The starting design is a 91-residue minibinder whose second and third helices lie against its target, a GCN5-related N-acetyltransferase from Deinococcus. Every structure here is computed, and every statement about binding comes from a predicted interface score, not a measurement.

Target sequence: MTDANVSIRLANDTDRDTVIRVFHDAGLDTDAALAEGTTYWVMERGGQAIGAIGLEHGDGASLLRGAAVVPQARQGGLGRRLVMSAINYAQGRGDRAIYMFSKGGDWGSFGFTQVPLAVVMGDIPDAPQIQAYRAKGERPGGTTWMRQLG

Starting design: SLSLEELVRRLREIAEAISRELSPEDRRELAEEVFKQFGGVLERYSDRISFSASDDSVSFRVPDTDDPFVKWVLEDLLEYLRKLFRRFARR

This is the structural model for those sequences.
Amino acid sequence: MTDANVSIRLANDTDRDTVIRVFHDAGLDTDAALAEGTTYWVMERGGQAIGAIGLEHGDGASLLRGAAVVPQARQGGLGRRLVMSAINYAQGRGDRAIYMFSKGGDWGSFGFTQVPLAVVMGDIPDAPQIQAYRAKGERPGGTTWMRQLG
Amino acid sequence: SLSLEELVRRLREIAEAISRELSPEDRRELAEEVFKQFGGVLERYSDRISFSASDDSVSFRVPDTDDPFVKWVLEDLLEYLRKLFRRFARR
């Protein structure tokens, strides 16, 4: 059941403020929005941005950054479409795995399994989120999830 | 949140319990599970963390370091070893 008025597109440089606003409205951390080397998507309905997701790239694997639909626009399936866009992109570039951090929810339905934080730190230590946490000395909150690709 | 010294102490305690209470076969299986999950990070950071599993023992070497990365790896390893120990000890 796809809403015909909802679309997802790659973000460009002019979308910076839009992505930040969507993450803020969804209650997500905005500190590293549009970090260099990060791919973002914007979900729009009727010309308005209602969601966004980011993907940080490492050597042969990727780390999700945010998955947000603003509260007033939430309906079934929109979050799934955002996540699948990022997964499909990671598969298309040949990644072995895609990771995420999450404070809630069961991501098993997307093929993710829980792994220790040390796994993503060992696989893609140069990912911007990993570097930021290490620099701050703050362990990432929530649970680390991994999906094997390929 | 435990200090590095307390993490190391607890890792030594679980290593001693594993050596004392698990059969050689169960220790080998446990070590295989540890390296399956943590082998990548242990290999990449072998200059700062080492984990050794031999026929009869499990041991750790952790240098004096300020790197929070080391602390986080040890936290994860402690939690994982506790889960494995509970699983194998009930067999």

On binder helix 2, Q37, F38, V41 and R44 follow the target's surface from P116 to P125. On helix 3, F69 rests against target M121 and R134, while W72 lies among L117, M121 and several residues between Y133 and R139. The binder's E75 and D76 form salt bridges with target R139, and its loop residue D67 forms one with target R134. All swaps are made in the binder, on the best version so far, called the working design.

Problem. How does F38->H, on helix 2, compare with the starting design?

Solution. The variant ranks lower and is dropped. Phenylalanine touches target P116 and A118, whereas histidine keeps only P116. The smaller, more polar ring is probably a poorer cover for this nonpolar patch.

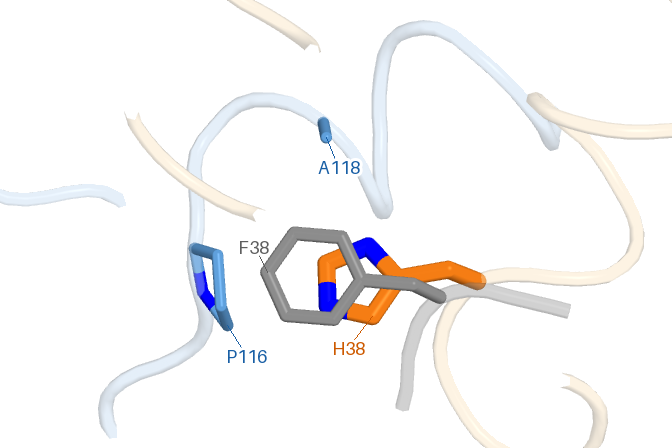
F38->H beside target P116 and A118, with the old side chain gray, the new one orange and target residues blue. Only one of the repeated predictions is pictured each time, with dashes for its possible hydrogen bonds; the discussion ignores those that don't recur across predictions.

Problem. What follows from P68->W, at the start of helix 3?

Solution. Predicted affinity falls sharply, so proline stays. Tryptophan keeps the contact with target G137 and adds K136, so lost contacts are not the explanation. Proline's rigid ring may help start the helix, or the bulky replacement may fit poorly against the target loop.

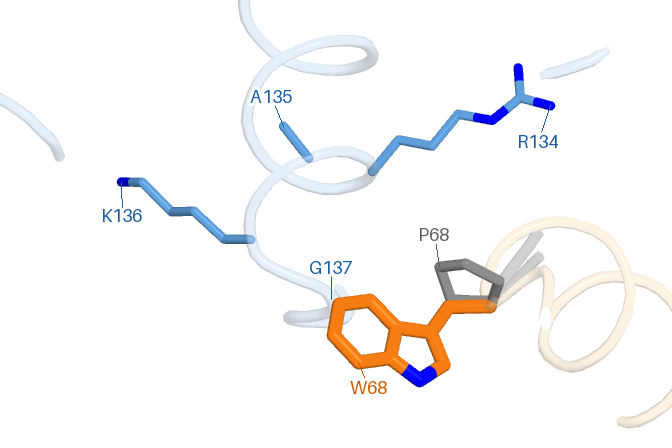
P68->W with target R134, A135, K136 and G137.

Problem. Does V73->I, on helix 3, make a difference?

Solution. The modelled interaction gets stronger, and I73 joins the working design. Valine only grazes target A118 and M121, while isoleucine settles against M121. Its extra carbon plausibly closes a small hydrophobic gap.

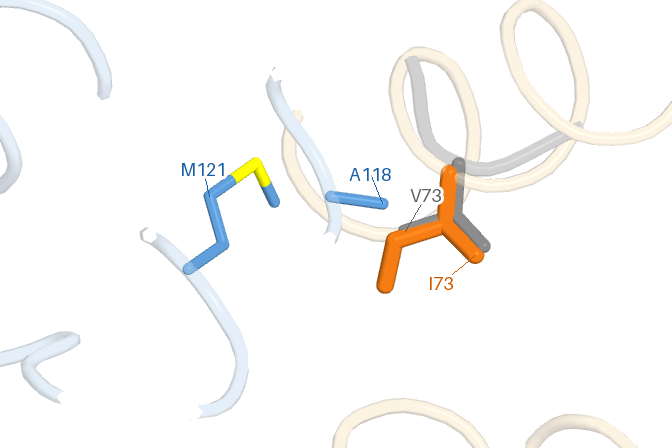
V73->I near target A118 and M121.

Problem. What does W72->D do on the same helix?

Solution. Computed binding goes far down, and W72 is retained. In the working design, tryptophan contacts target L117, M121, Y133, R134 and G137 through P140, with a backbone hydrogen bond to R139. The aspartate variant cannot be placed reliably on the target. A short, charged side chain presumably cannot replace that broad ring surface.

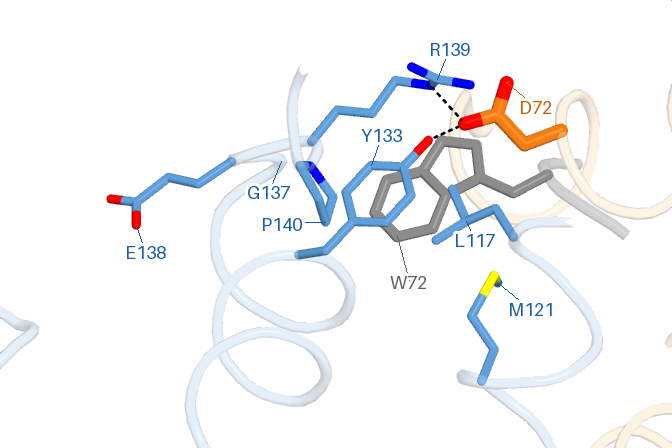
W72->D among target L117, M121, Y133 and G137 through P140.

Problem. How do Q37->R and V41->I fare together on helix 2?

Solution. The pair is far inferior by the score, and neither swap is kept. Arginine touches target P116 and V119 as glutamine does. Isoleucine holds target G122 but trades A118 for M121, and binder W72 loses target P140. Added charge or crowding could be responsible, but the two effects cannot be separated.

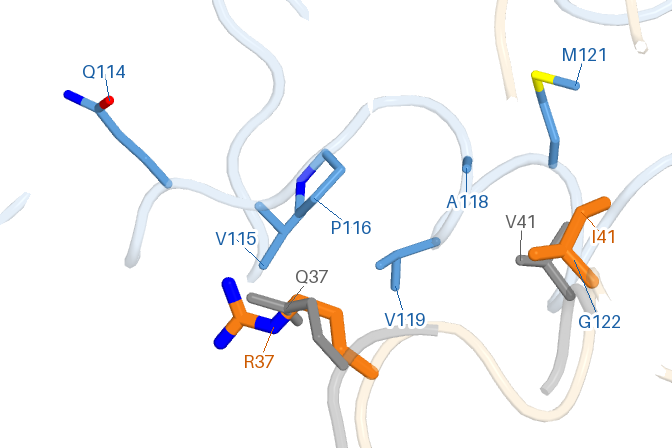
Q37->R and V41->I with target P116, A118, V119, M121 and G122.

Problem. What happens when F38->L on helix 2 accompanies E75->K on helix 3?

Solution. Predicted affinity falls, and both are discarded. Leucine, like histidine earlier, reaches target P116 but misses A118. Lysine replaces the salt bridge to target R139 with a positive charge beside that arginine. Either the lost packing or the likely repulsion could account for the decline.

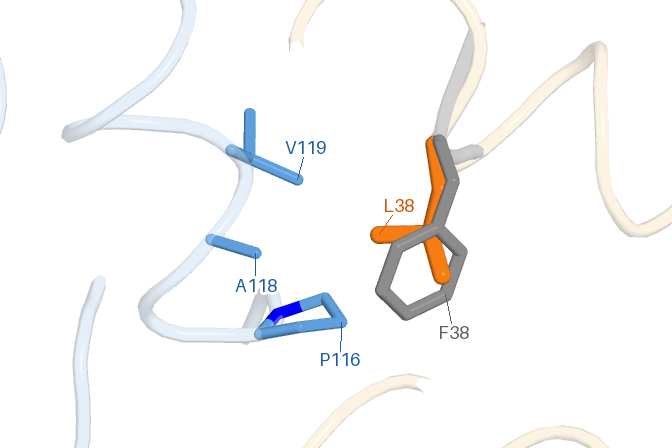
F38->L next to target P116, A118 and V119.

Problem. Where does D67->W, in the loop before helix 3, rank?

Solution. It ranks far lower, so D67 remains. The salt bridge to target R134 disappears, and tryptophan finds no lasting partner. Binder V41 also loses target A118, and binder R44 loses its packing and hydrogen bond with target G122. The swap seems to disturb the seating of helix 2 as well as removing a charge pair.

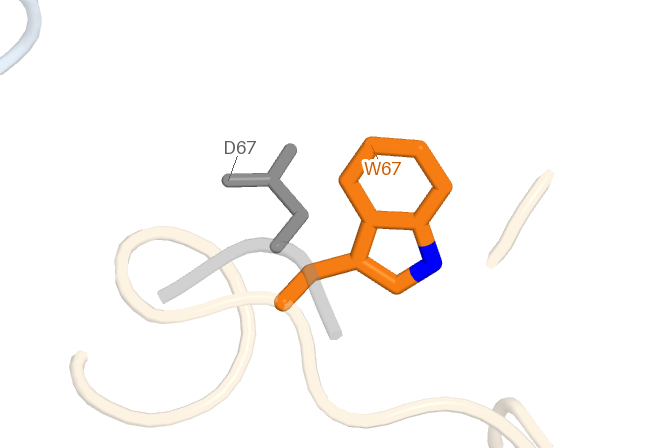
D67->W, with the old binder laid onto the new pose and no target residue close enough to draw.

Problem. What about D67->S in that loop, combined with F69->L on helix 3?

Solution. The modelled interaction gets weaker, and the working design stands. Serine also gives up the bridge to target R134. Phenylalanine spans target M121, I130 and R134, but leucine reaches only M121. Binder P68, W72 and I73 lose touch with target R134, P140 and M121, respectively. Both variants at position 67 are consistent with a useful salt bridge, though leucine may share the cost here.

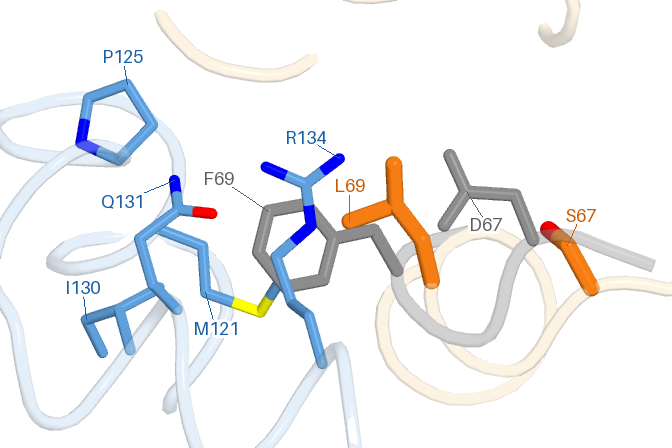
D67->S and F69->L with target M121, P125, I130, Q131 and R134.

Problem. How does the aromatic exchange W72->F, on helix 3, turn out?

Solution. Computed binding goes down, so tryptophan stays. Phenylalanine preserves much of the packing and the backbone hydrogen bond to target R139, but no longer reaches target Y133, R134 or P140. The loss is milder than with aspartate, suggesting that one ring fills part of a space that suits two.

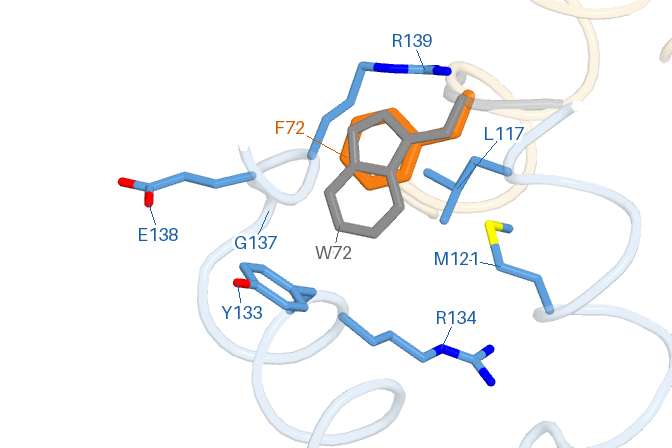
W72->F among target L117, M121, Y133, R134 and G137 through R139.

Problem. What results from Q37->L together with G40->K, both on helix 2?

Solution. Predicted affinity rises, and both swaps enter the working design. Leucine offers a nonpolar surface to target P116 and V119, the same partners glutamine has. Where glycine has no stable contact, lysine lies against target G122 and D123 and forms a salt bridge with D123. These changes apparently outweigh its nearness to the positive target R96 and the lost packing of binder R44 on G122 and binder W72 on P140. The new bridge is an appealing explanation, but neither swap is tested alone.

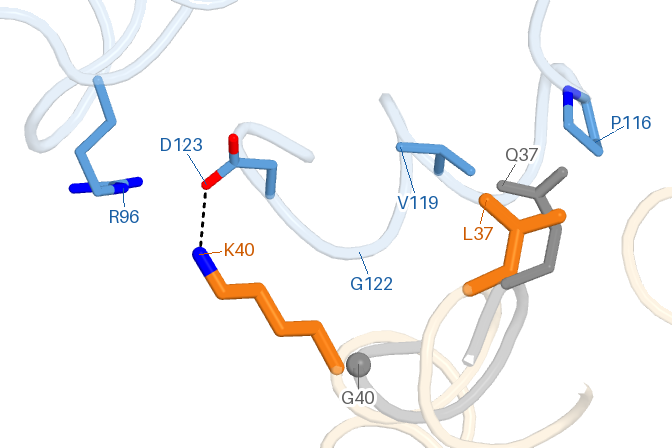
Q37->L and G40->K with target R96, P116, V119, G122 and D123.

Problem. Does Y45->F, which removes a hydroxyl from helix 2, alter the ranking?

Solution. The variant ranks about level, and Y45 stays. Tyrosine only brushes target P125 and R134, and phenylalanine makes no persistent contact, so there seems to be little to lose.

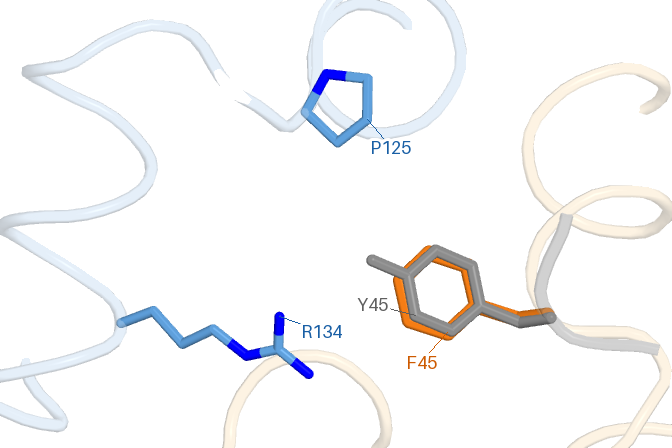
Y45->F near target P125 and R134.

Problem. What is the effect of the charge reversal R12->E on helix 1?

Solution. Computed binding is essentially unchanged, and the swap is not adopted. Neither side chain engages the target, which probably explains why the sign of the charge matters so little.

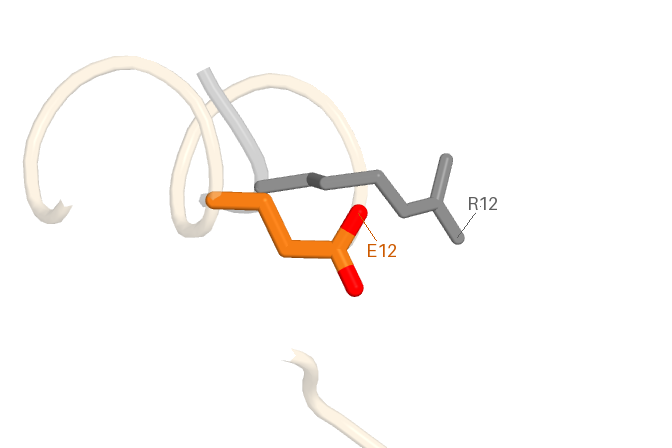
R12->E, with no target residue close enough to draw.

Problem. How does helix 2 respond to V41->R plus R44->W?

Solution. The modelled interaction gets much weaker, and both are set aside. Valine sits against target A118, M121 and G122. Arginine exchanges M121 for V119 and adds a hydrogen bond to the A118 backbone. Tryptophan makes no consistent contact, forfeiting R44's hydrogen bond to the target G122 backbone and its packing on P125. Binder K40 also slips off G122. A new hydrogen bond need not repay such losses, although each swap's share is unknown.

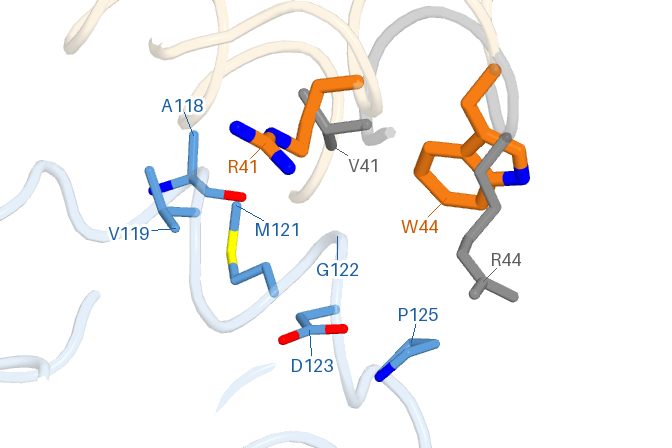
V41->R and R44->W with target A118, V119, M121, G122, D123 and P125.

Problem. What does V41->A do by itself on helix 2?

Solution. Predicted affinity holds roughly steady, and valine is kept. Alanine loses target M121 and only skims A118 and G122. The thinner contacts would suggest a penalty, so valine's packing may contribute less than it appears to.

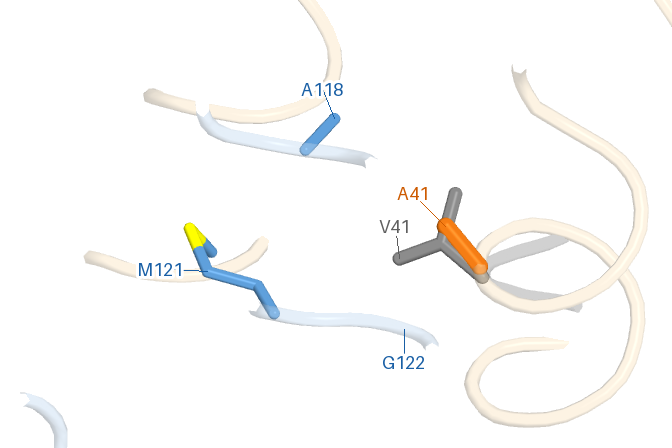
V41->A beside target A118, M121 and G122.

Problem. How does A89->L, near the end of helix 3, compare?

Solution. It is about equal by the score, so A89 remains. Neither residue has a stable contact with the target, and extra hydrophobic surface presumably offers little without a partner.

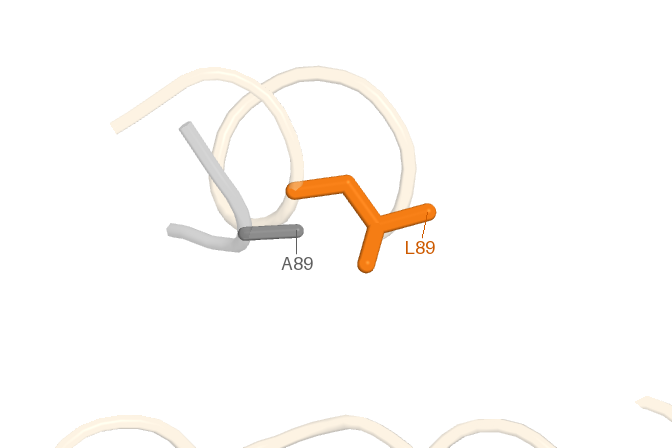
A89->L, with no target residue near enough to show.

Problem. What comes of L37->T, on helix 2?

Solution. Computed binding hardly moves, and leucine stays. The shorter threonine keeps target P116 but lets go of V119, so that contact appears dispensable. This hints, without proving it, that K40 matters more in the earlier paired gain.

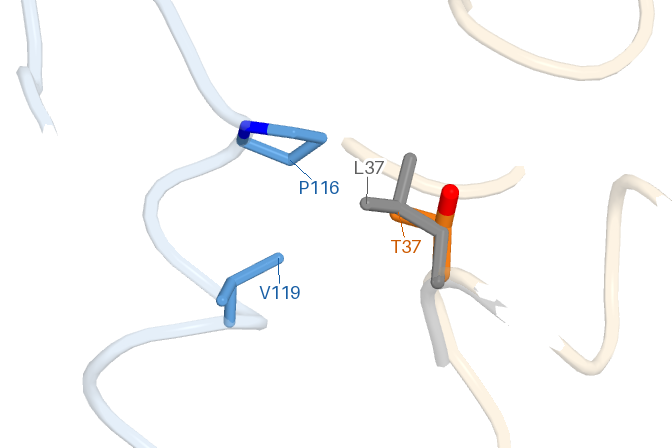
L37->T next to target P116 and V119.

Problem. Where does F69->M, on helix 3, leave the design?

Solution. The modelled interaction is about as strong as before, and F69 is retained. Methionine reaches the same target residues, M121, I130 and R134. Since leucine misses I130 and R134 in its paired variant, hydrophobic reach may matter more here than an aromatic ring.

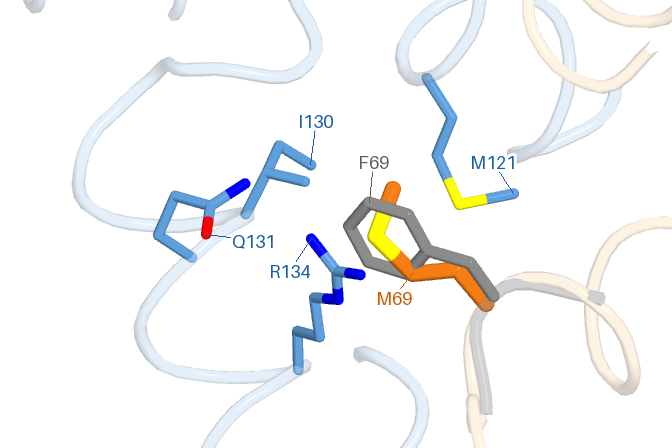
F69->M with target M121, I130, Q131 and R134.

The best design overall carries V73->I, Q37->L and G40->K. It ranks far higher than the start, and its interface is predicted with confidence.

Final design: SLSLEELVRRLREIAEAISRELSPEDRRELAEEVFKLFGKVLERYSDRISFSASDDSVSFRVPDTDDPFVKWILEDLLEYLRKLFRRFARR

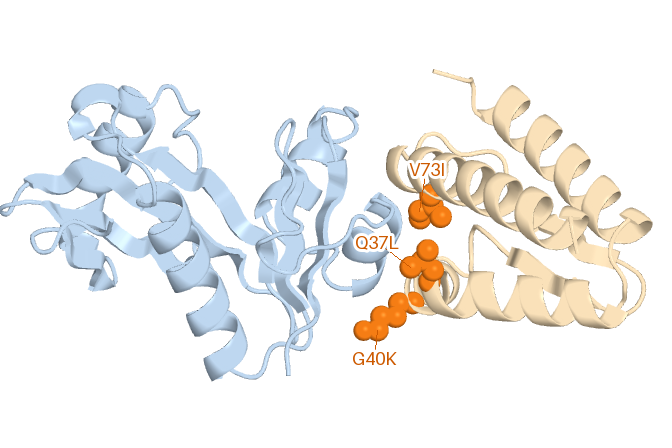
The final complex, with the target pale blue, the binder pale orange and side chains that differ from the start as orange spheres.

Against this target, the predictions favor a hydrophobic centre around target M121: tryptophan at binder position 72, isoleucine at 73, and phenylalanine or methionine at 69. Beside it, they favor phenylalanine at 38 over target P116 and A118, and proline at 68 against target G137. Binder position 37 accepts leucine or threonine, and 41 accepts valine or alanine.

Around that centre, the favored design matches charges, pairing binder K40 with target D123, D67 with target R134, and E75 and D76 with target R139. Binder R44 and D76 also hydrogen bond to the target backbone, though D76 is never varied. The predictions argue against shrinking W72, placing histidine at 38, or putting tryptophan at 67 or 68. On the less certain evidence of paired swaps, they also discourage a positive charge at 37 or 75, a side chain larger than valine at 41, and the loss of R44.